Nanobody variants against a bacterial HPr domain-containing protein

Target, a bacterial HPr domain-containing protein: MGAVSKDVTIVNKRGLHARASAKFVGTVAEMDGCRVTVTKDGTCAGGGSILGLMMLGAAKGDTVTLSCEGEAQEARLAELVELVETGFGEE

Starting nanobody, numbered sequentially along the chain: QLQLVESGGGLVQAGGSMRLSCAASGSISGYAYGWHRQAPGKQRELVAAIIYDWAEYDDSVKGRFTISRDNTKNTVYLQMNSLKVEDTAVYYCARLAKVDDKAHYYWGQGTQVTVSS

In silico complex, binder last:
Amino acid sequence: MGAVSKDVTIVNKRGLHARASAKFVGTVAEMDGCRVTVTKDGTCAGGGSILGLMMLGAAKGDTVTLSCEGEAQEARLAELVELVETGFGEE
Amino acid sequence: QLQLVESGGGLVQAGGSMRLSCAASGSISGYAYGWHRQAPGKQRELVAAIIYDWAEYDDSVKGRFTISRDNTKNTVYLQMNSLKVEDTAVYYCARLAKVDDKAHYYWGQGTQVTVSS
């Protein structure tokens, strides 16, 4: 029905820089039928855009809102939350 | 202090075209710029971004919108073709900069685009 969302805190040293954004986008690319957005401070970007995610400027300690709407939205949101909470596999 | 001024908005028929301009008070070279839009009752959303010659677009505008820049005029553009009623919004230009390892946006005041059916 409506989108599901969750606030998550950026934990990796470099935040949503190019590599982290690419990893997020790569994960979203497997999520056909689900619209993913990332919002920081009232501005949102599509989860499929590396440059768009970098433009959010999310740094370590910042909170972003992940939103999924569509097929398997709860499971897909949980997967993206875990990716962010584990720091995109970075230190 | 950097100032961004958007212009070029107005009323246009669906299927039409419009070009927005974002005039910066200083050099735009080397900075990432984005065009964002906010429709009534919705979040502000990024529709296009550019750094150097690398441009990316939200899926909703891909193939219809083109972001570009002219460093000699310190101006960033958004060419909007095949406009739809859903494109109606206030359009904002923004620059991302890092200040003390934190992201900082410089925003323009916005320009209204209204697409009539």
């Amino acid at each position: 029905m409506g989108a599901v969302s969750k606030d998550v805190t950026i934990v990796n040293k470099r935040g949503l820089h190019a590599r982290a954004s690419a990893k997020f986008v790569g994960t979203v690319a497997e999520m056909d039928g689900c619209r993913v957005t990332v919002t920081k401070d009232g501005t949102c970007a599509g989860g499929g855009s590396i440059l768009g995610l970098m433009m959010l400027g999310a740094a370590k300690g910042d909170t972003v809102t992940l939103s999924c709407e569509g097929e398997a939205q709860e499971a897909r949101l949980a997967e993206l939350v875990e990716l962010v909470e584990t720091g995109f596999g970075e230190e | 202090q950097l100032q961004l001024v958007e212009s070029g908005g107005g009323l246009v028929q669906a299927g039409g075209s419009m070009r927005l301009s974002c005039a910066a008070s200083g050099s735009i070279s080397g900075y990432a710029y984005g065009w964002h839009r906010q429709a009534p009752g919705k979040q502000r959303e990024l529709v296009a971004a550019i750094i150097y010659d690398w441009a990316e677009y939200d899926d909703s505008v891909k193939g219809r919108f083109t972001i570009s820049r002219d460093n000699t005029k310190n101006t960033v553009y958004l060419q909007m073709n095949s406009l739809k009623v859903e494109d109606t919004a206030v359009y904002y230009c923004a620059r991302l900069a890092k200040v003390d390892d934190k992201a900082h946006y410089y925003w323009g005041q916005g320009t209204q685009v209204t697409v009539s059916s």

All structures and binding effects described here are computed predictions, not experimental measurements.

1. Y33A/A49L, in CDR1 and CDR2, is disfavored by the calculation relative to the starting design. In the starting nanobody, Y33 grazes target M55 and A49 rests against target L51, both helical residues. The variant cannot be placed reliably on the target, and this round alone does not show which mutation is responsible.

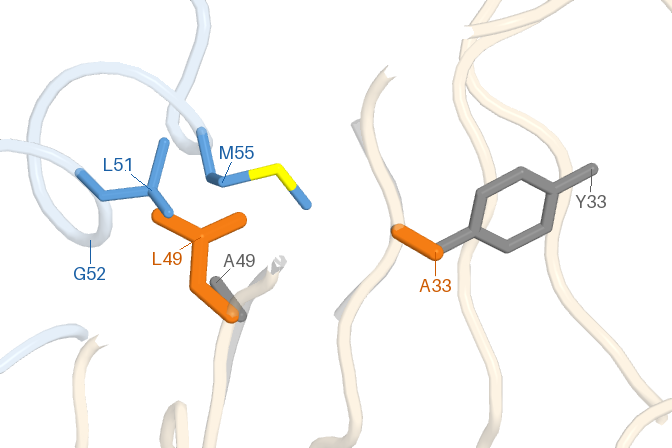
Y33A/A49L overlaid on the earlier pose, with old side chains in gray, new ones in orange, and target L51, G52 and M55 in blue. Dashes in these pictures mark polar contacts in a single prediction; a bond that most other predictions lack is treated as absent in the text.

2. The calculation disfavors A94F, at the start of CDR3. The alanine makes only marginal contact with target M55, and with phenylalanine the model finds no dependable binding arrangement. There may be too little room for an aromatic ring.

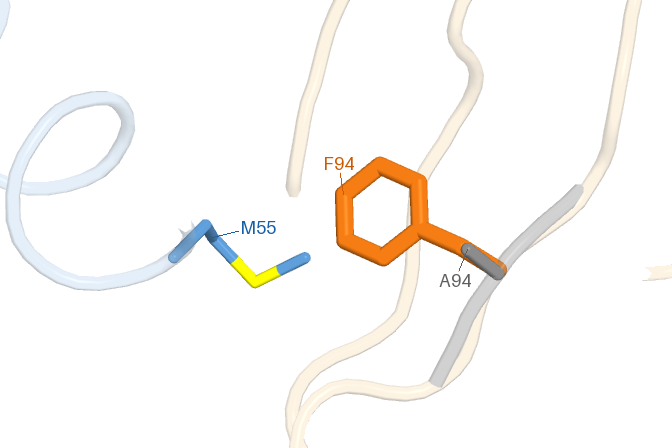
A94F overlaid on the earlier pose, beside target M55.

3. Y33V/I51T, spanning CDR1 and CDR2, is disfavored. It replaces the tyrosine near target M55 and the isoleucine lying against target L51, leaving the binding geometry uncertain. A smaller, polar threonine plausibly suits that leucine less well, but neither mutation is tested alone.

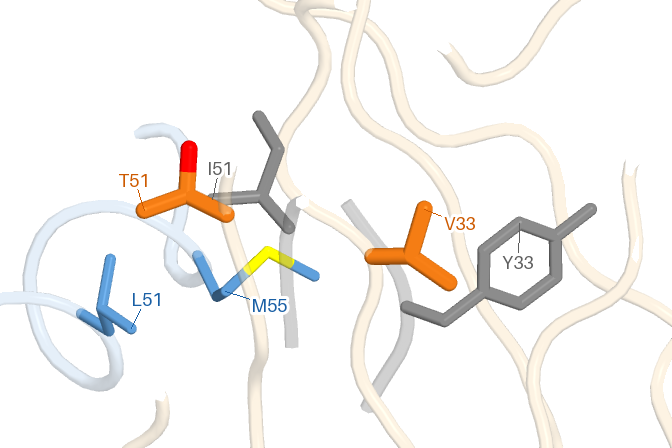
Y33V/I51T with target L51 and M55.

4. The CDR1 pair Y33F/G34M is disfavored by the calculation. Both original residues lightly touch target M55, and the variant has no reliable predicted placement. One mutation removes just a hydroxyl, while the other adds a long side chain where there was none, making crowding at position 34 a possible cause.

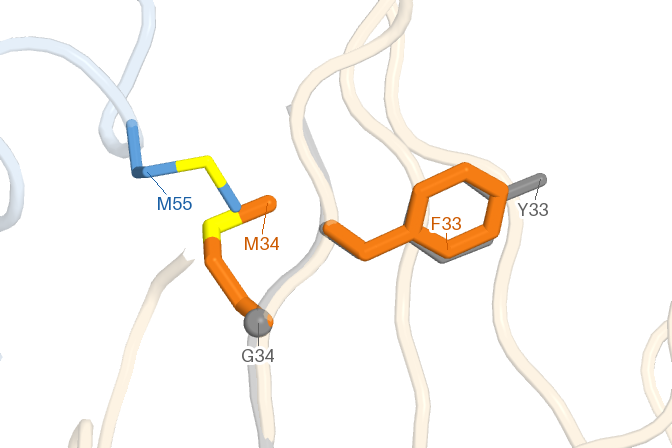
Y33F/G34M superimposed on the earlier pose, near target M55.

5. Y33F alone is essentially neutral, and the starting nanobody remains the best design so far. Phenylalanine brushes target M55 just as tyrosine does. The hydroxyl therefore seems dispensable, which points to G34M as the likely liability in round 4.

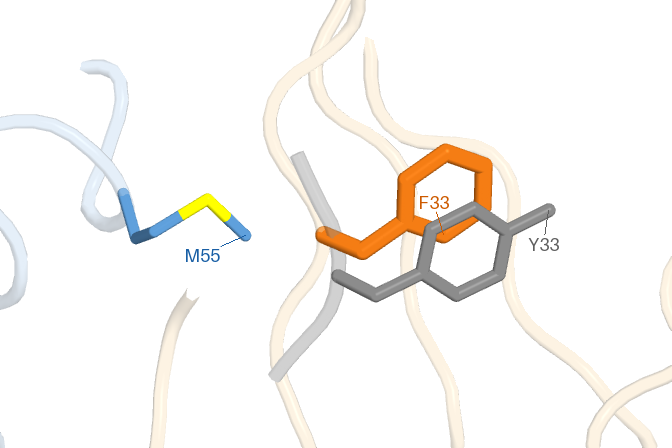
Y33F beside target M55.

6. On its own, A49L is disfavored. The CDR2 alanine fits against target L51, whereas leucine yields no trustworthy model of the complex. Although leucine is chemically suited to a nonpolar partner, it is probably too large here, and it could account for round 1 without any effect from Y33A.

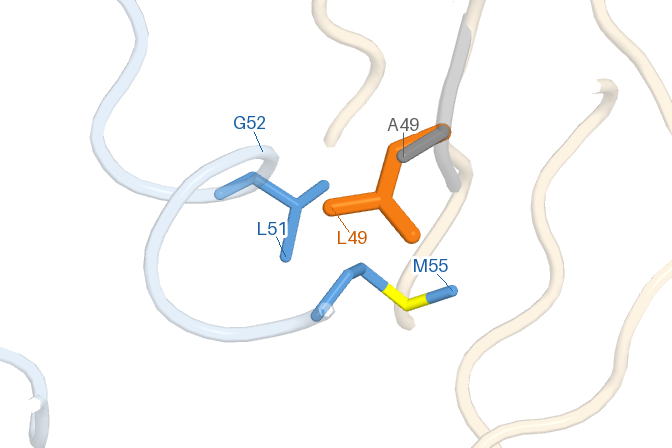
A49L overlaid on the earlier pose, with target L51, G52 and M55.

7. The calculation disfavors E56A in CDR2. The glutamate hydrogen-bonds to target S49 and to the backbone of target I50 and L51, and also lies against that leucine. A carboxylate is well suited to the exposed backbone NH groups at the start of a helix. Alanine cannot accept these bonds through its side chain, which may explain why its variant has no well-defined pose.

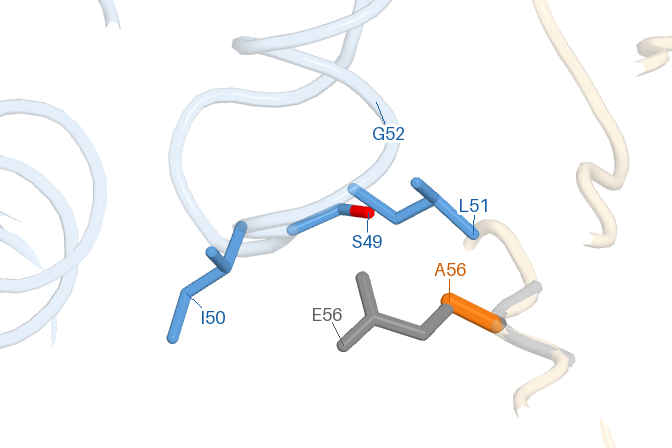
E56A superimposed on the earlier pose, with target S49, I50, L51 and G52.

8. A32M/E56I, in CDR1 and CDR2, is disfavored. Nanobody A32 only skims target M55, while E56 supplies the hydrogen bonds around target S49. The new contacts cannot be read with confidence. Losing the carboxylate is a plausible explanation given round 7, and the separate effect of A32M is unknown.

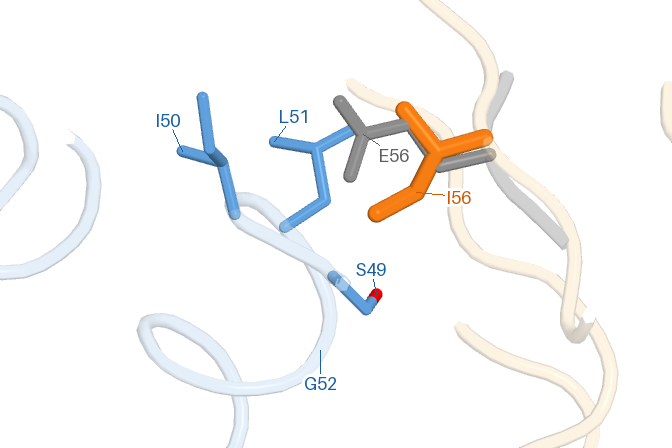
E56I with target S49, I50, L51 and G52.

9. G34F, in CDR1, is disfavored by the calculation. Glycine sits just within reach of target M55, and the phenylalanine variant is not reliably positioned. Together with round 4, this suggests that bulk here obstructs the target helix or disturbs the nanobody's own structure.

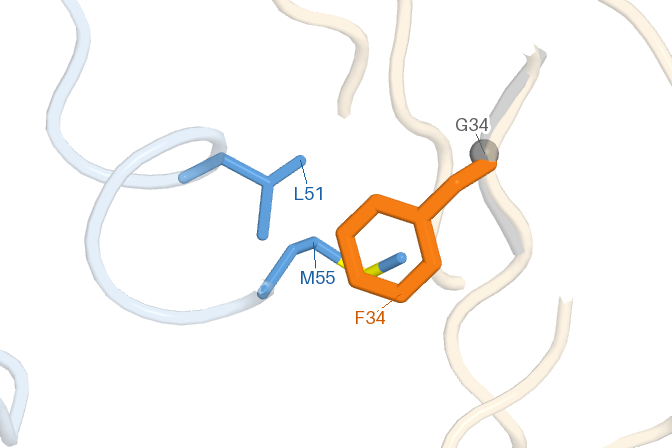
G34F overlaid on the earlier pose, near target L51 and M55.

10. E56G is disfavored, leaving the starting nanobody as the best design so far. Glycine removes the side chain that bonds to target S49, I50 and L51, and no convincing pose emerges. Variants with alanine, isoleucine and glycine all fare worse, so the missing polar group probably matters more than size.

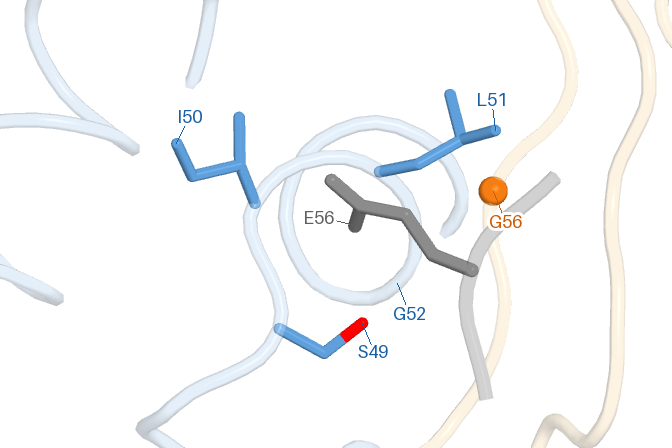
E56G with target S49, I50, L51 and G52.

11. The CDR3 pair K98I/A103R is strongly favored by the calculation and becomes the best design so far. Where alanine simply rests on target G57, R103 also hydrogen-bonds to its backbone and reaches target A59. In the nanobody framework, Q43 gains contact with target C44, R44 a backbone hydrogen bond with target G42, and L46 contact with target M55. Position 98 makes no consistent contact either way. Arginine's ability to reach loop carbonyls is a plausible explanation, but the gain belongs to the pair.

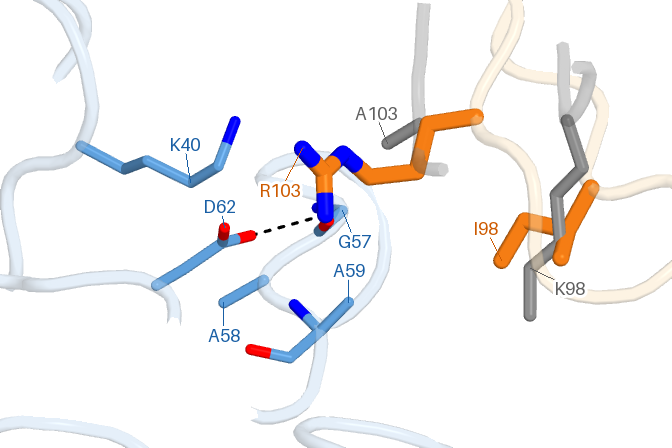
K98I/A103R with target K40, G57, A58, A59 and D62.

12. The calculation favors adding I51L in CDR2, and the mutation is carried forward. Both isomers lie against target L51, but nanobody W54 now meets target M54, and Y105 meets target G57. Leucine's different branching may let the surfaces settle together while keeping the contact nonpolar.

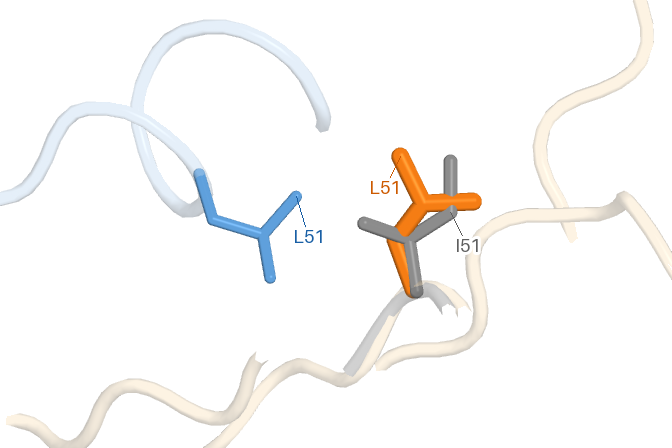
Nanobody I51L beside target L51.

13. Y52D, also in CDR2, is favored and joins the best design so far. Neither tyrosine nor aspartate touches the target consistently, and nanobody Y105 loses its packing against target G57. The contacts do not explain this improvement.

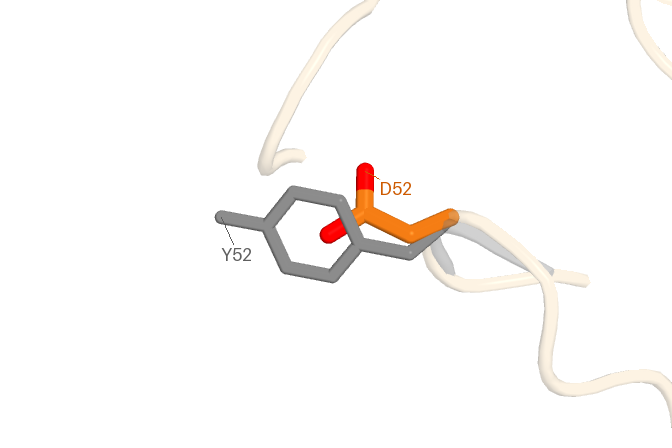
Y52D, with no target residue close enough to be drawn.

14. L96F in CDR3 is disfavored, so leucine stays. Leucine contacts target M55, while phenylalanine also reaches target G57, and nanobody A32 gains packing against target M55. However, nanobody W54 loses target M54, and R103 loses a hydrogen bond that it makes by this stage to the backbone of target A58. The ring may gain its contacts by displacing useful ones.

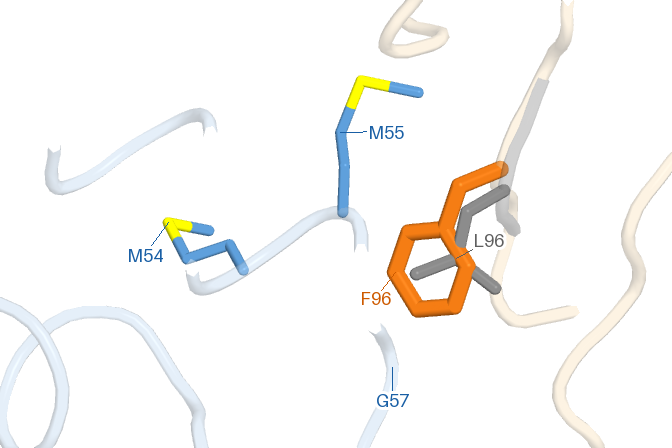
L96F with target M54, M55 and G57.

15. The calculation disfavors R103H in CDR3, and arginine is retained. Arginine hydrogen-bonds to the backbone of target G57 and A58 and lies against target A59. Histidine keeps the G57 bond and contacts G57 and A59, but lacks the bond to A58. Its shorter side chain probably spans this target loop less well.

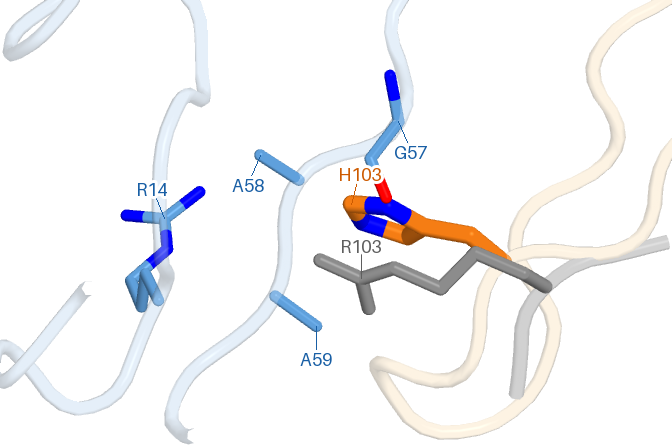
R103H with target R14, G57, A58 and A59.

16. A32I in CDR1 is favored by the calculation and is kept. Alanine only grazes target L51 and M55, whereas isoleucine packs against target M54 and M55. Nanobody framework residue H36 also gains contact with target M55, although W54 loses target M54. The larger nonpolar side chain appears to fill available space beside the methionines.

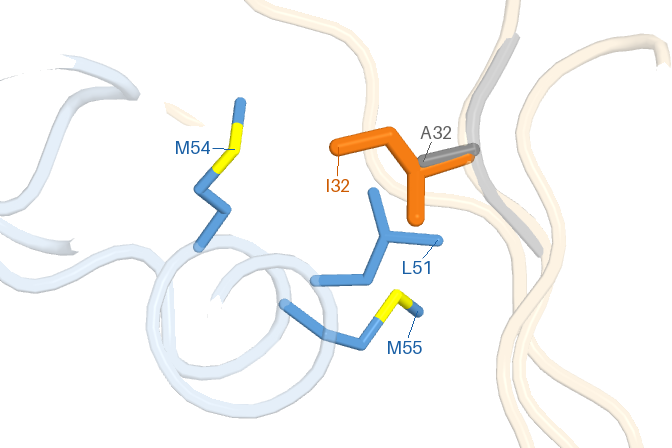
A32I with target L51, M54 and M55.

The overall best design carries A32I/I51L/Y52D/K98I/A103R. It is strongly favored over the starting nanobody, and its interface is predicted with confidence.

Final sequence: QLQLVESGGGLVQAGGSMRLSCAASGSISGYIYGWHRQAPGKQRELVAAILDDWAEYDDSVKGRFTISRDNTKNTVYLQMNSLKVEDTAVYYCARLAIVDDKRHYYWGQGTQVTVSS

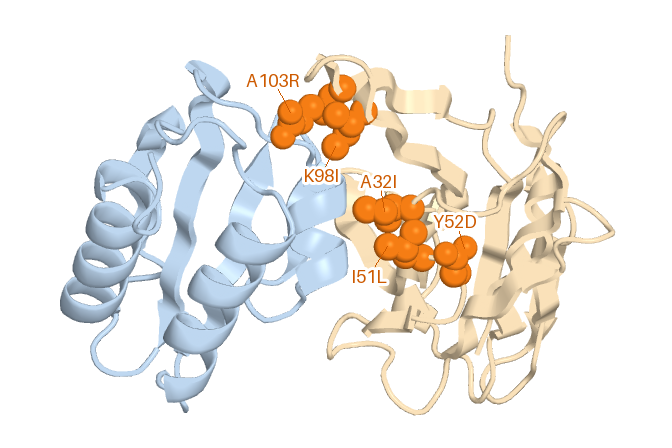
The final complex, with the target in pale blue, the nanobody in pale orange, and side chains that differ from the start as orange spheres.

The predictions favor a nonpolar surface fitted around the target helix that bears I50, L51, M54 and M55. On the nanobody, A49, L51 and W54 cover target L51, with W54 also meeting target I50. Nanobody I32, H36, L46, L96 and Y105 surround target M55, and I32 extends to target M54. Shape appears to matter as much as hydrophobicity: among the nanobody residues tried, the preferences are isoleucine at 32, alanine at 49 and leucine at 51 and 96, with tyrosine and phenylalanine about equal at 33.

Around that patch, the predictions favor hydrogen bonds, largely to the target's backbone. Nanobody E56 offers a carboxylate to target S49 and the start of the helix. The long donor side chain of R103 reaches the backbone of target R14, G57 and A58, and Y105 bonds to that of target M55, L56 and G57. Framework R44 and L46 pair through their own backbones with target strand residue C44, and R44 also with target G42.

The calculation argues against removing the carboxylate at nanobody position 56, shortening R103 to histidine, or adding bulk at 34, 49, 94 or 96. It also favors D52, and I98 in combination with R103, although neither D52 nor I98 has a steady target contact to explain its role.